Q: Which surface of the target does the binder cover? The target is a DUF3006 family protein from Natronomonas, and the binder is a nanobody, numbered here sequentially along its chain.
Target sequence: MTLLSGSAVAADAGDTAVVDQVGEEYALIFVEEGGQQEGRLVETTELPEEGRHANAVLREVDGEWTYDEAETERRYEAAQSRFDELSEDL
Starting nanobody sequence: QVQLQESGGGLVQAGGSLKLSCTASGLTLSNYIMGWFRQIARKKREFVASIGGGGTRINYLDSVKGRFIISRDDAKNTLYLQMNSLKPEDTAVYYCAAARVFSGPASGPNLGYWGQGTQVTVSS

A: It covers two neighboring areas. One is a helical face that includes Glu73, Tyr76, Ala79, Gln80, Phe83 and Leu86, which mixes greasy and aromatic side chains with polar and charged ones. The other is a strand region around Val18, Asp20, Gln21 and Asn55. All three CDRs of the nanobody take part, along with framework residues such as Phe37, Phe47 and Trp114. Both the structures and the effects of substitutions described here come from computation; no experiment has tested them.

Q: Start with Arg57Ser in CDR2, which swaps a long, positively charged side chain for a short, neutral one. How does that design fare?

A: It ranks far lower than the starting design, which stays the incumbent. In the starting model, the binder's Arg57 forms a salt bridge with the target's Glu73 and lies against Tyr76. Serine has no charge to pair with Glu73 and little surface to offer Tyr76, which probably accounts for the drop. The model finds no reliable placement for the variant, so its new contacts can't be read.

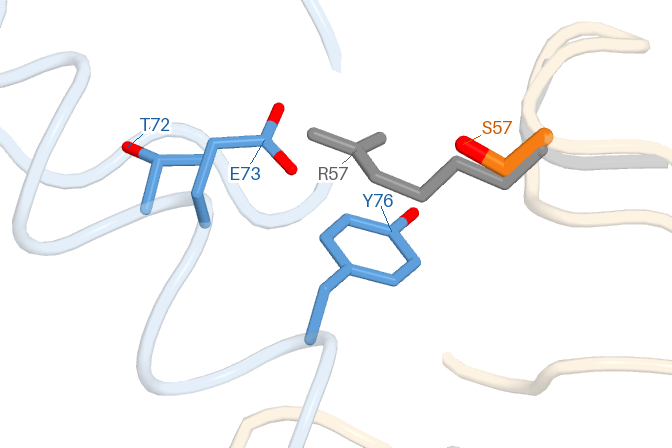
Arg57Ser, laid onto the earlier design's pose, with the old side chain in gray, the new one in orange and the target's Thr72, Glu73 and Tyr76 in blue. The close-ups each come from a single predicted structure, whose polar contacts are dashed; only those that persist from model to model count as bonds in the text.

Q: Next is Ile33Val in CDR1, which trims a hydrophobic side chain by a single carbon. What is its effect?

A: The predicted effect is strongly negative, and the starting design remains the incumbent. Ile33 sits against the target's Tyr76, Ala79, Gln80 and Phe83. Valine is also hydrophobic, so polarity can't be the problem; the slightly smaller side chain may fill the space less well. That is a thin explanation for so large a drop, and with no dependable pose for the variant, the contacts can't settle it.

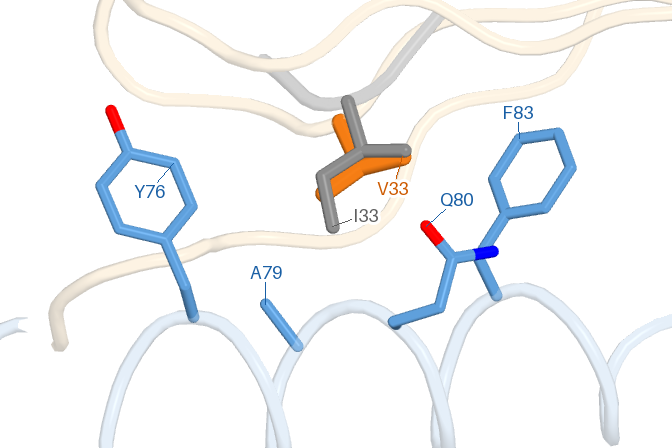
Ile33Val, with the target's Tyr76, Ala79, Gln80 and Phe83.

Q: And Ile33Arg, which puts a long, positively charged side chain at the same position?

A: It is heavily disfavored by the calculation, and the incumbent is unchanged. Where isoleucine rests on Tyr76, Ala79, Gln80 and Phe83 of the target, arginine would bring a charge into a largely hydrophobic setting, a likely reason for the loss. The predicted complex is too uncertain to show where Arg33 would go.

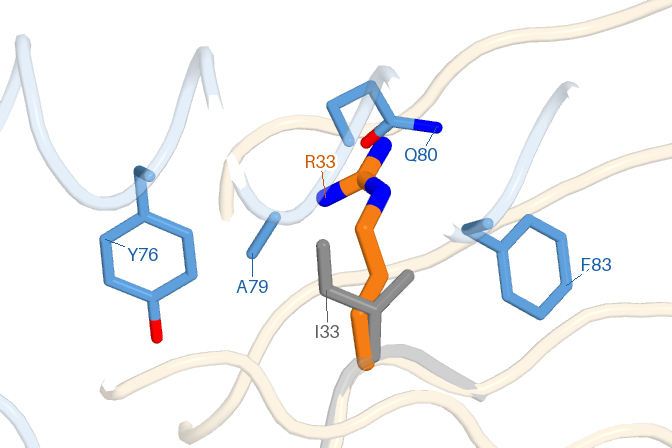
Ile33Arg, laid onto the earlier design's pose, beside the target's Tyr76, Ala79, Gln80 and Phe83.

Q: Ser50His in CDR2 replaces a small polar residue with a larger, ring-bearing one. Does it help?

A: No, it is predicted to bind much worse, so the starting design is kept. Ser50 is small enough to touch the target's Phe83 while hydrogen-bonding to Gln80. Histidine is also polar, so its extra bulk is the likelier difficulty. No trustworthy pose emerges to test that idea.

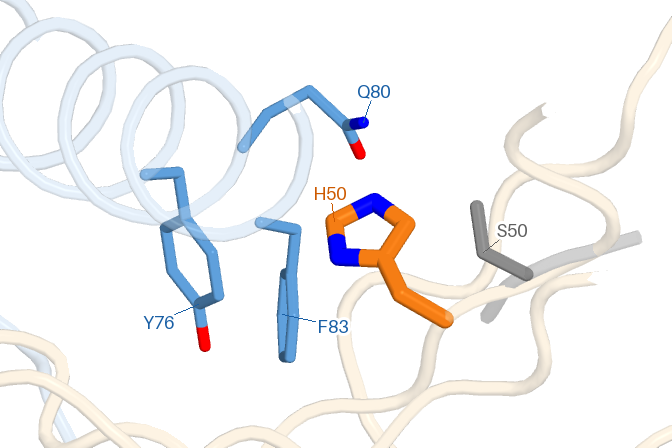
Ser50His, with the target's Tyr76, Gln80 and Phe83.

Q: Back at position 33, what about Ile33Lys?

A: Binding is predicted to be severely impaired, and the incumbent stands. Like arginine, lysine would set a positive charge where isoleucine meets Tyr76, Ala79 and Phe83 of the target, and the same mismatch probably applies. Here too, the model can't place the variant with confidence.

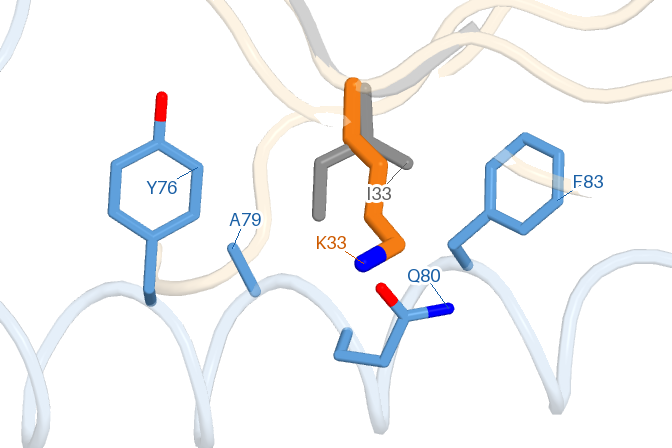
Ile33Lys, laid onto the earlier design's pose, with the target's Tyr76, Ala79, Gln80 and Phe83.

Q: Arg100Glu in CDR3 reverses a charge. How does it rank?

A: It ranks lower, a plain loss rather than a drastic one, and the starting design is retained. The binder's Arg100 makes a salt bridge with the target's Asp20, while its backbone hydrogen-bonds to Arg82. In the variant both interactions are gone, and Glu100 only grazes Ala79 and Arg82. A negative side chain can't pair with Asp20 and would tend to be repelled by it, which fits the result.

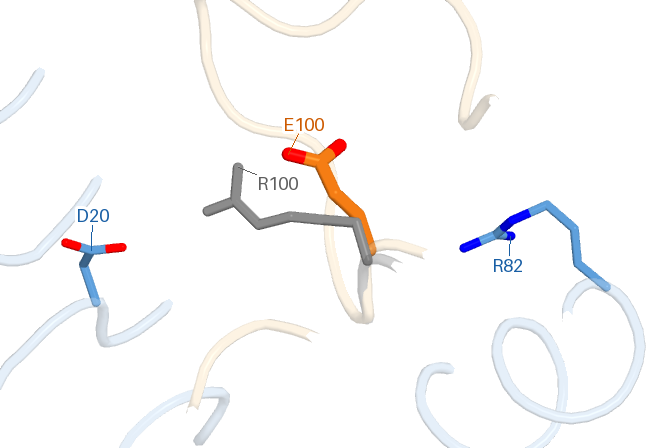
Arg100Glu, near the target's Asp20 and Arg82.

Q: Val101Ile, also in CDR3, adds one carbon to a hydrophobic side chain. What does the calculation say?

A: It is favored: the design ranks higher and becomes the new incumbent, so Ile101 is carried forward. Position 101 keeps its listed contacts, lying against the target's Asn55, Tyr76 and Ala79, with its backbone hydrogen-bonded to Arg82. Isoleucine may simply fill that site a little better. A salt bridge also appears elsewhere, between the binder's Lys44 and the target's Glu88, so the gain can't be assigned to the added carbon alone.

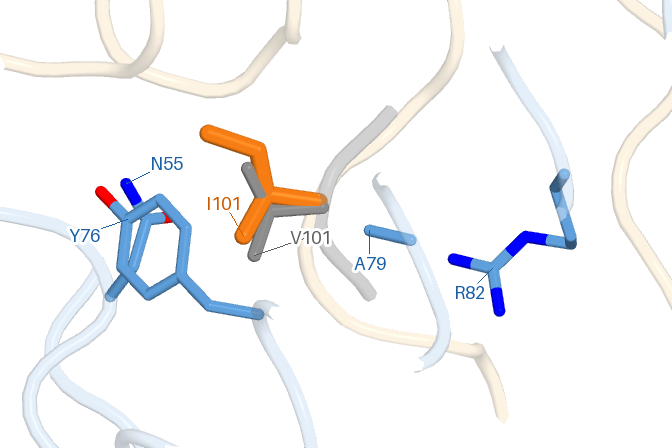
Val101Ile, with the target's Asn55, Tyr76, Ala79 and Arg82.

Q: With Ile101 in place, Ile33Gln tests a side chain that is polar but uncharged. What happens?

A: The prediction is far worse binding, and the incumbent with Ile101 stays. In that incumbent, Ile33 lies against the target's Ala79, Gln80 and Phe83. Glutamine could in principle hydrogen-bond, but it is a poorer partner for the hydrophobic surfaces of Ala79 and Phe83, which may be what counts. The variant's own pose is too unsure to reveal its contacts.

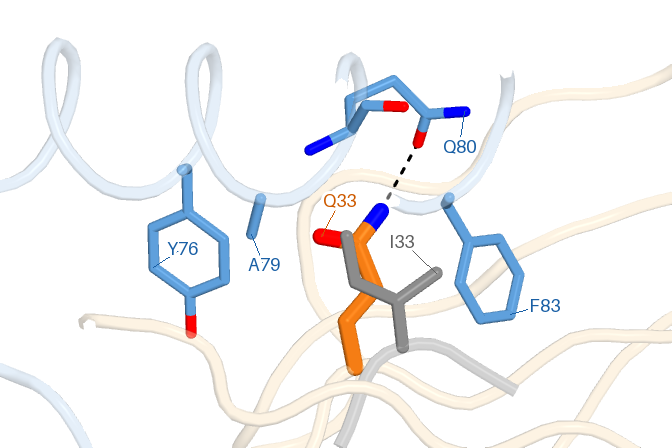
Ile33Gln, with the target's Tyr76, Ala79, Gln80 and Phe83.

Q: Gly35Pro changes the most flexible residue type to the most rigid, at the end of CDR1. Is it tolerated?

A: It is not; the design ranks far lower and is dropped. Gly35 has only a slight contact with the target's Phe83, and Pro35 makes a fuller one. Yet the whole pose shifts. Ser30 loses its backbone hydrogen bond to Asn55, Asn31 loses its hydrogen bond to the backbone of Asp20, and Ile33 leaves Ala79. Phe47 reaches Gln80 and Arg57 hydrogen-bonds to Tyr67, but these don't appear to compensate. Proline's bulk and rigidity probably don't suit this spot.

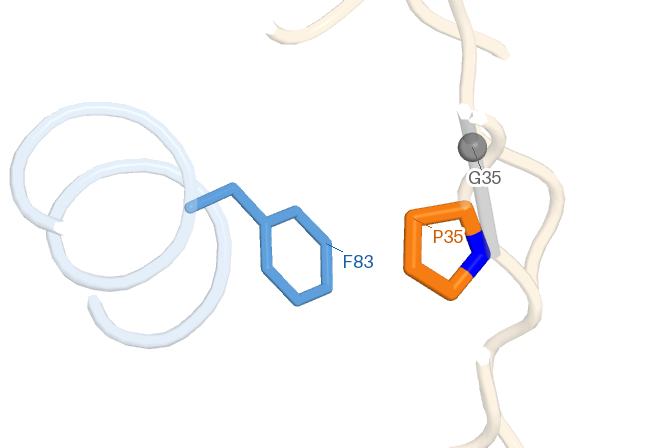
Gly35Pro, beside the target's Phe83.

Q: Ala97Val in CDR3 is a modest enlargement of a hydrophobic side chain. What is its effect?

A: Strongly negative by prediction, leaving the incumbent as it was. Residue 97 still touches the target's Phe83, so the local contact doesn't explain the fall. The losses lie elsewhere: Lys44's salt bridge with Glu88, Arg45's backbone hydrogen bond to Ser87, and Trp114's contact with Ser87. Phe37 does gain contact with Leu86. One reading is that even a small increase in size disturbs the surrounding fit.

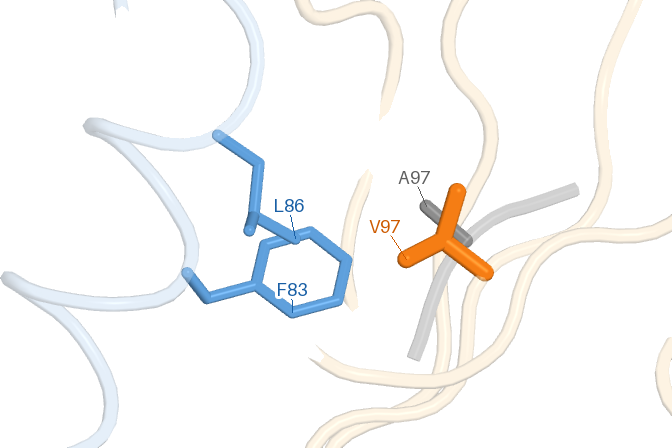
Ala97Val, with the target's Phe83 and Leu86.

Q: Ala97Phe goes much larger, placing an aromatic ring near the target's Phe83. Could the two rings favor each other?

A: The calculation doesn't support that: the design is predicted to bind far worse, and the incumbent holds. Alanine meets Phe83 with a very small side chain, and phenylalanine is probably too bulky for the space. No well-defined pose is available to show whether the rings would meet.

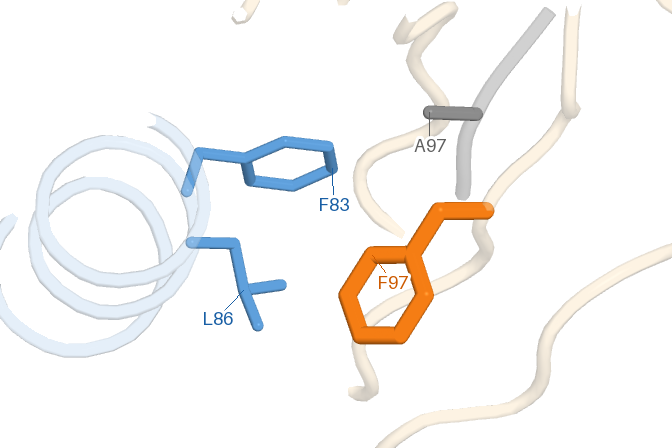
Ala97Phe, with the target's Phe83 and Leu86.

Q: Gly53Met in CDR2 gives a residue without a side chain a long, hydrophobic one. Does the added surface pay off?

A: It doesn't, as the design ranks far lower and isn't kept. Gly53 lies lightly against the target's Asn55 and Tyr76, whereas Met53 packs against Ala54 and Asn55. Around it, Ser30 and Arg100 lose backbone hydrogen bonds, to Asn55 and Arg82 respectively, and Phe47 trades Phe83 for Asp84. New hydrogen bonds from Ser50 to Asp84 and from Arg57's backbone to Gln80 don't offset this. Methionine's size seems to cost more than its contacts return.

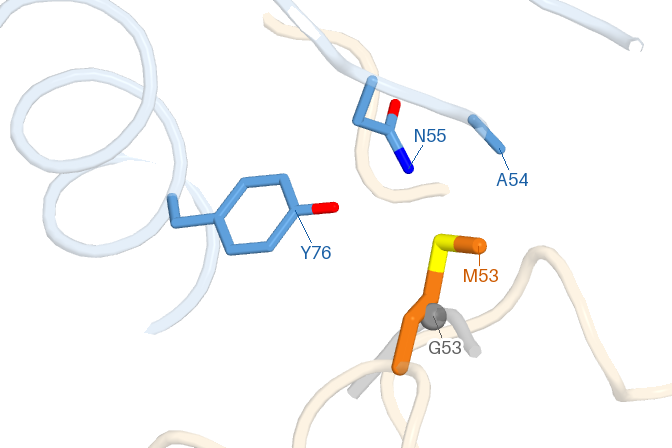
Gly53Met, with the target's Ala54, Asn55 and Tyr76.

Q: Gly112Leu, near the end of CDR3, also adds a hydrophobic side chain. How does it do?

A: It is strongly disfavored, and the incumbent carries on. Gly112 scarcely meets the target's Leu86, and Leu112 packs against it, a sensible hydrophobic pairing on its own. But Ser30's backbone hydrogen bond to Asn55 and Lys44's salt bridge with Glu88 disappear, and Phe47 moves from Phe83 to Asp84. Phe37 gains Leu86, and Ser50 a hydrogen bond to Asp84. The larger side chain probably upsets the arrangement around it.

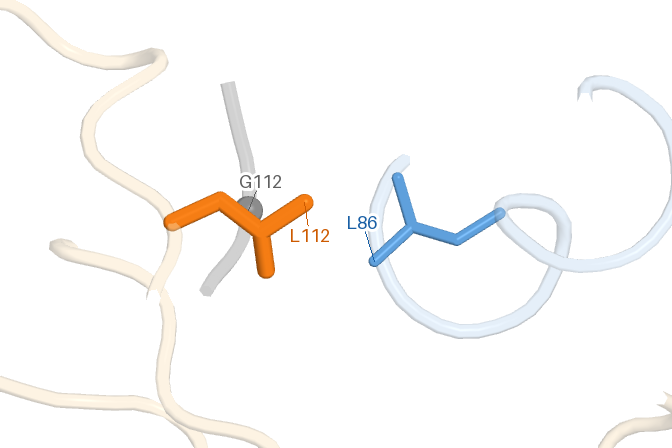
Gly112Leu, beside the target's Leu86.

Q: Ala97Asp keeps the side chain fairly small but makes it negatively charged. What is predicted?

A: Much worse binding, so Ala97 remains in the incumbent. Alanine offers the target's Phe83 a small nonpolar surface, and a charged carboxylate is a poor match for that aromatic neighbor. This is inference only, since the variant has no pose firm enough to interpret.

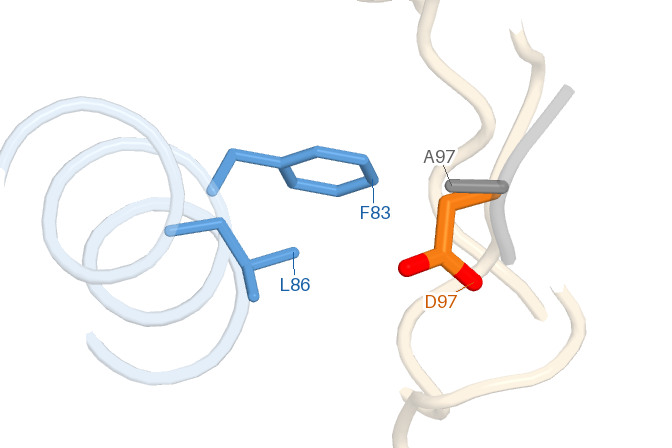
Ala97Asp, with the target's Phe83 and Leu86.

Q: Ile101Trp takes position 101 to the largest side chain of all. Where does it rank?

A: Far below the incumbent, which keeps Ile101. Isoleucine sits against the target's Asn55, Tyr76 and Ala79, with its backbone bonded to Arg82. Tryptophan is hydrophobic enough, so excess size is the more plausible fault. The model doesn't settle on a pose that would confirm it.

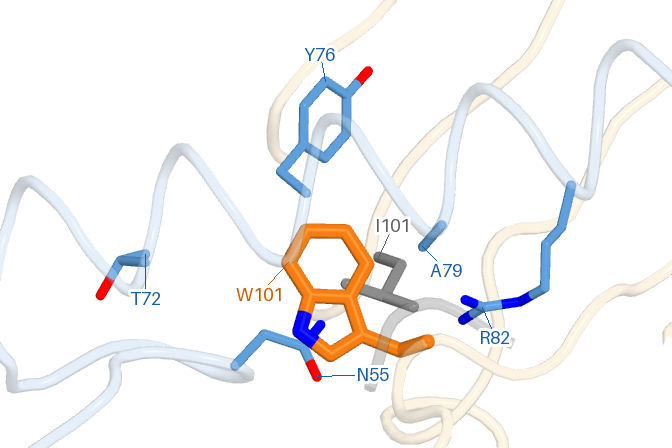
Ile101Trp, with the target's Asn55, Thr72, Tyr76, Ala79 and Arg82.

Q: Gly35Lys puts a long, charged side chain at position 35. What is the result?

A: Binding is predicted to be greatly impaired, and the incumbent is unchanged. Glycine leaves room beside the target's Phe83, with only a faint contact. Lysine brings both length and charge, either of which could be at fault, and the uncertain pose can't separate them.

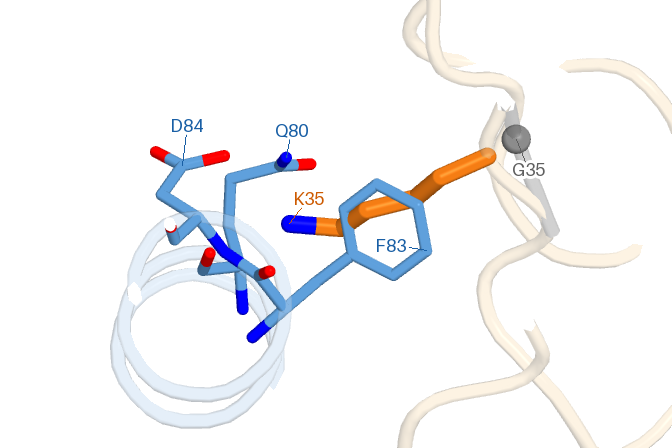
Gly35Lys, laid onto the earlier design's pose, with the target's Gln80, Phe83 and Asp84.

Q: Phe102Gln in CDR3 exchanges an aromatic side chain for a polar one. Does losing the ring hurt?

A: Apparently not: the substitution is predicted to improve binding, and the design becomes the incumbent, now carrying Ile101 and Gln102. Phe102 packs only against the target's Val18. Gln102 keeps that contact, adds Asn55, and its side chain hydrogen-bonds to the backbone of Asn55 and to Arg75. A polar side chain probably suits these polar neighbors better than a ring does.

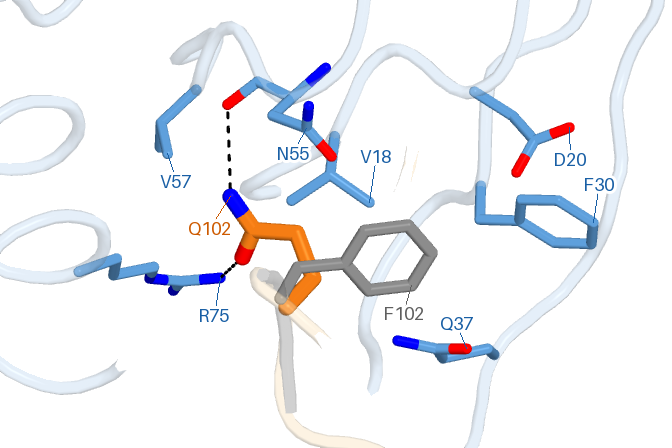
Phe102Gln, with surrounding target residues including Val18, Asn55 and Arg75.

Q: On that incumbent, what does Ile33Ser do, with a side chain both small and polar?

A: It ranks far lower, and the incumbent is retained. Ile33 here rests on the target's Tyr76, Ala79 and Phe83. Serine gives up most of that hydrophobic surface, the likely cause of the loss, though no solid pose exists to show what remains.

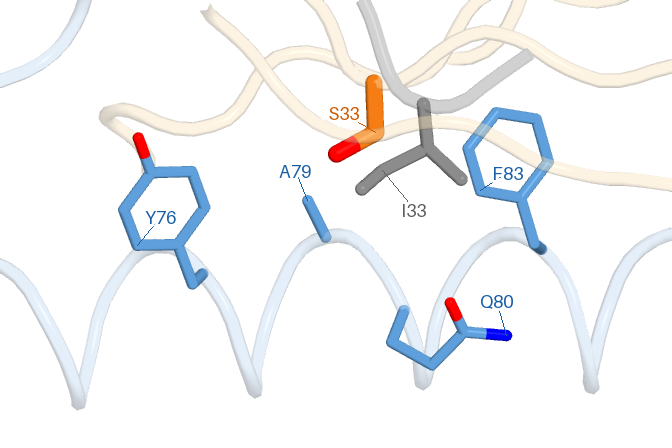
Ile33Ser, with the target's Tyr76, Ala79, Gln80 and Phe83.

Q: Which design ends up best overall?

A: The one combining Val101Ile and Phe102Gln. It ranks far higher than the starting nanobody, though its modelled interface earns only moderate confidence.
Final nanobody sequence: QVQLQESGGGLVQAGGSLKLSCTASGLTLSNYIMGWFRQIARKKREFVASIGGGGTRINYLDSVKGRFIISRDDAKNTLYLQMNSLKPEDTAVYYCAAARIQSGPASGPNLGYWGQGTQVTVSS

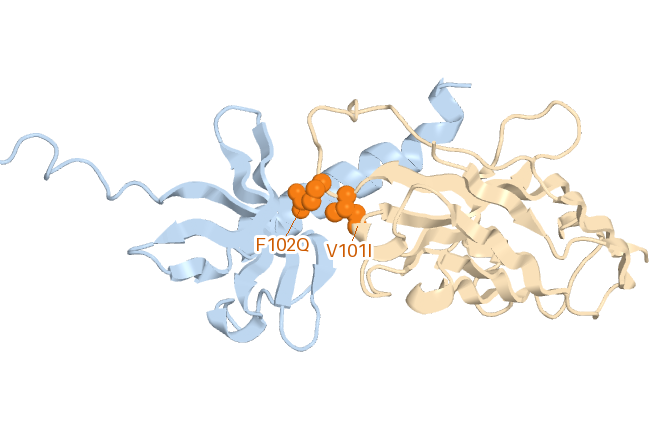
The whole final complex, with the target in pale blue, the binder in pale orange and the side chains that differ from the start shown as orange spheres.

Q: So what does this target want from a binder?

A: The predictions favor a close hydrophobic fit on the helical face, framed by well-placed charged and polar contacts. At position 33, facing Tyr76, Ala79 and Phe83, they favor isoleucine; valine, serine, glutamine, lysine and arginine all fall far behind. Position 101 favors a mid-sized hydrophobic side chain, with isoleucine above valine and tryptophan far below, although the new Lys44 salt bridge may share in isoleucine's gain.

Where the binder passes close to the target, small residues are preferred. Ala97 outranks valine, phenylalanine and aspartate, and Ser50 outranks histidine. Glycine is favored at 35, 53 and 112 over every replacement tried, even those that add contacts of their own. Extra contact at one point is therefore a poor guide if it disturbs the rest of the interface.

Charge should complement the target. Arg57 opposite Glu73 and Arg100 opposite Asp20 are both worth keeping, as losing the first or reversing the second lowers the ranking. Near Asn55 and Arg75, a polar side chain that can hydrogen-bond, such as Gln102, is favored over an aromatic ring. What to avoid is charge or polarity at position 33, bulk at the tight positions, and a negative side chain facing Asp20. All of this remains a set of predictions, and whether any of these designs really binds is unknown.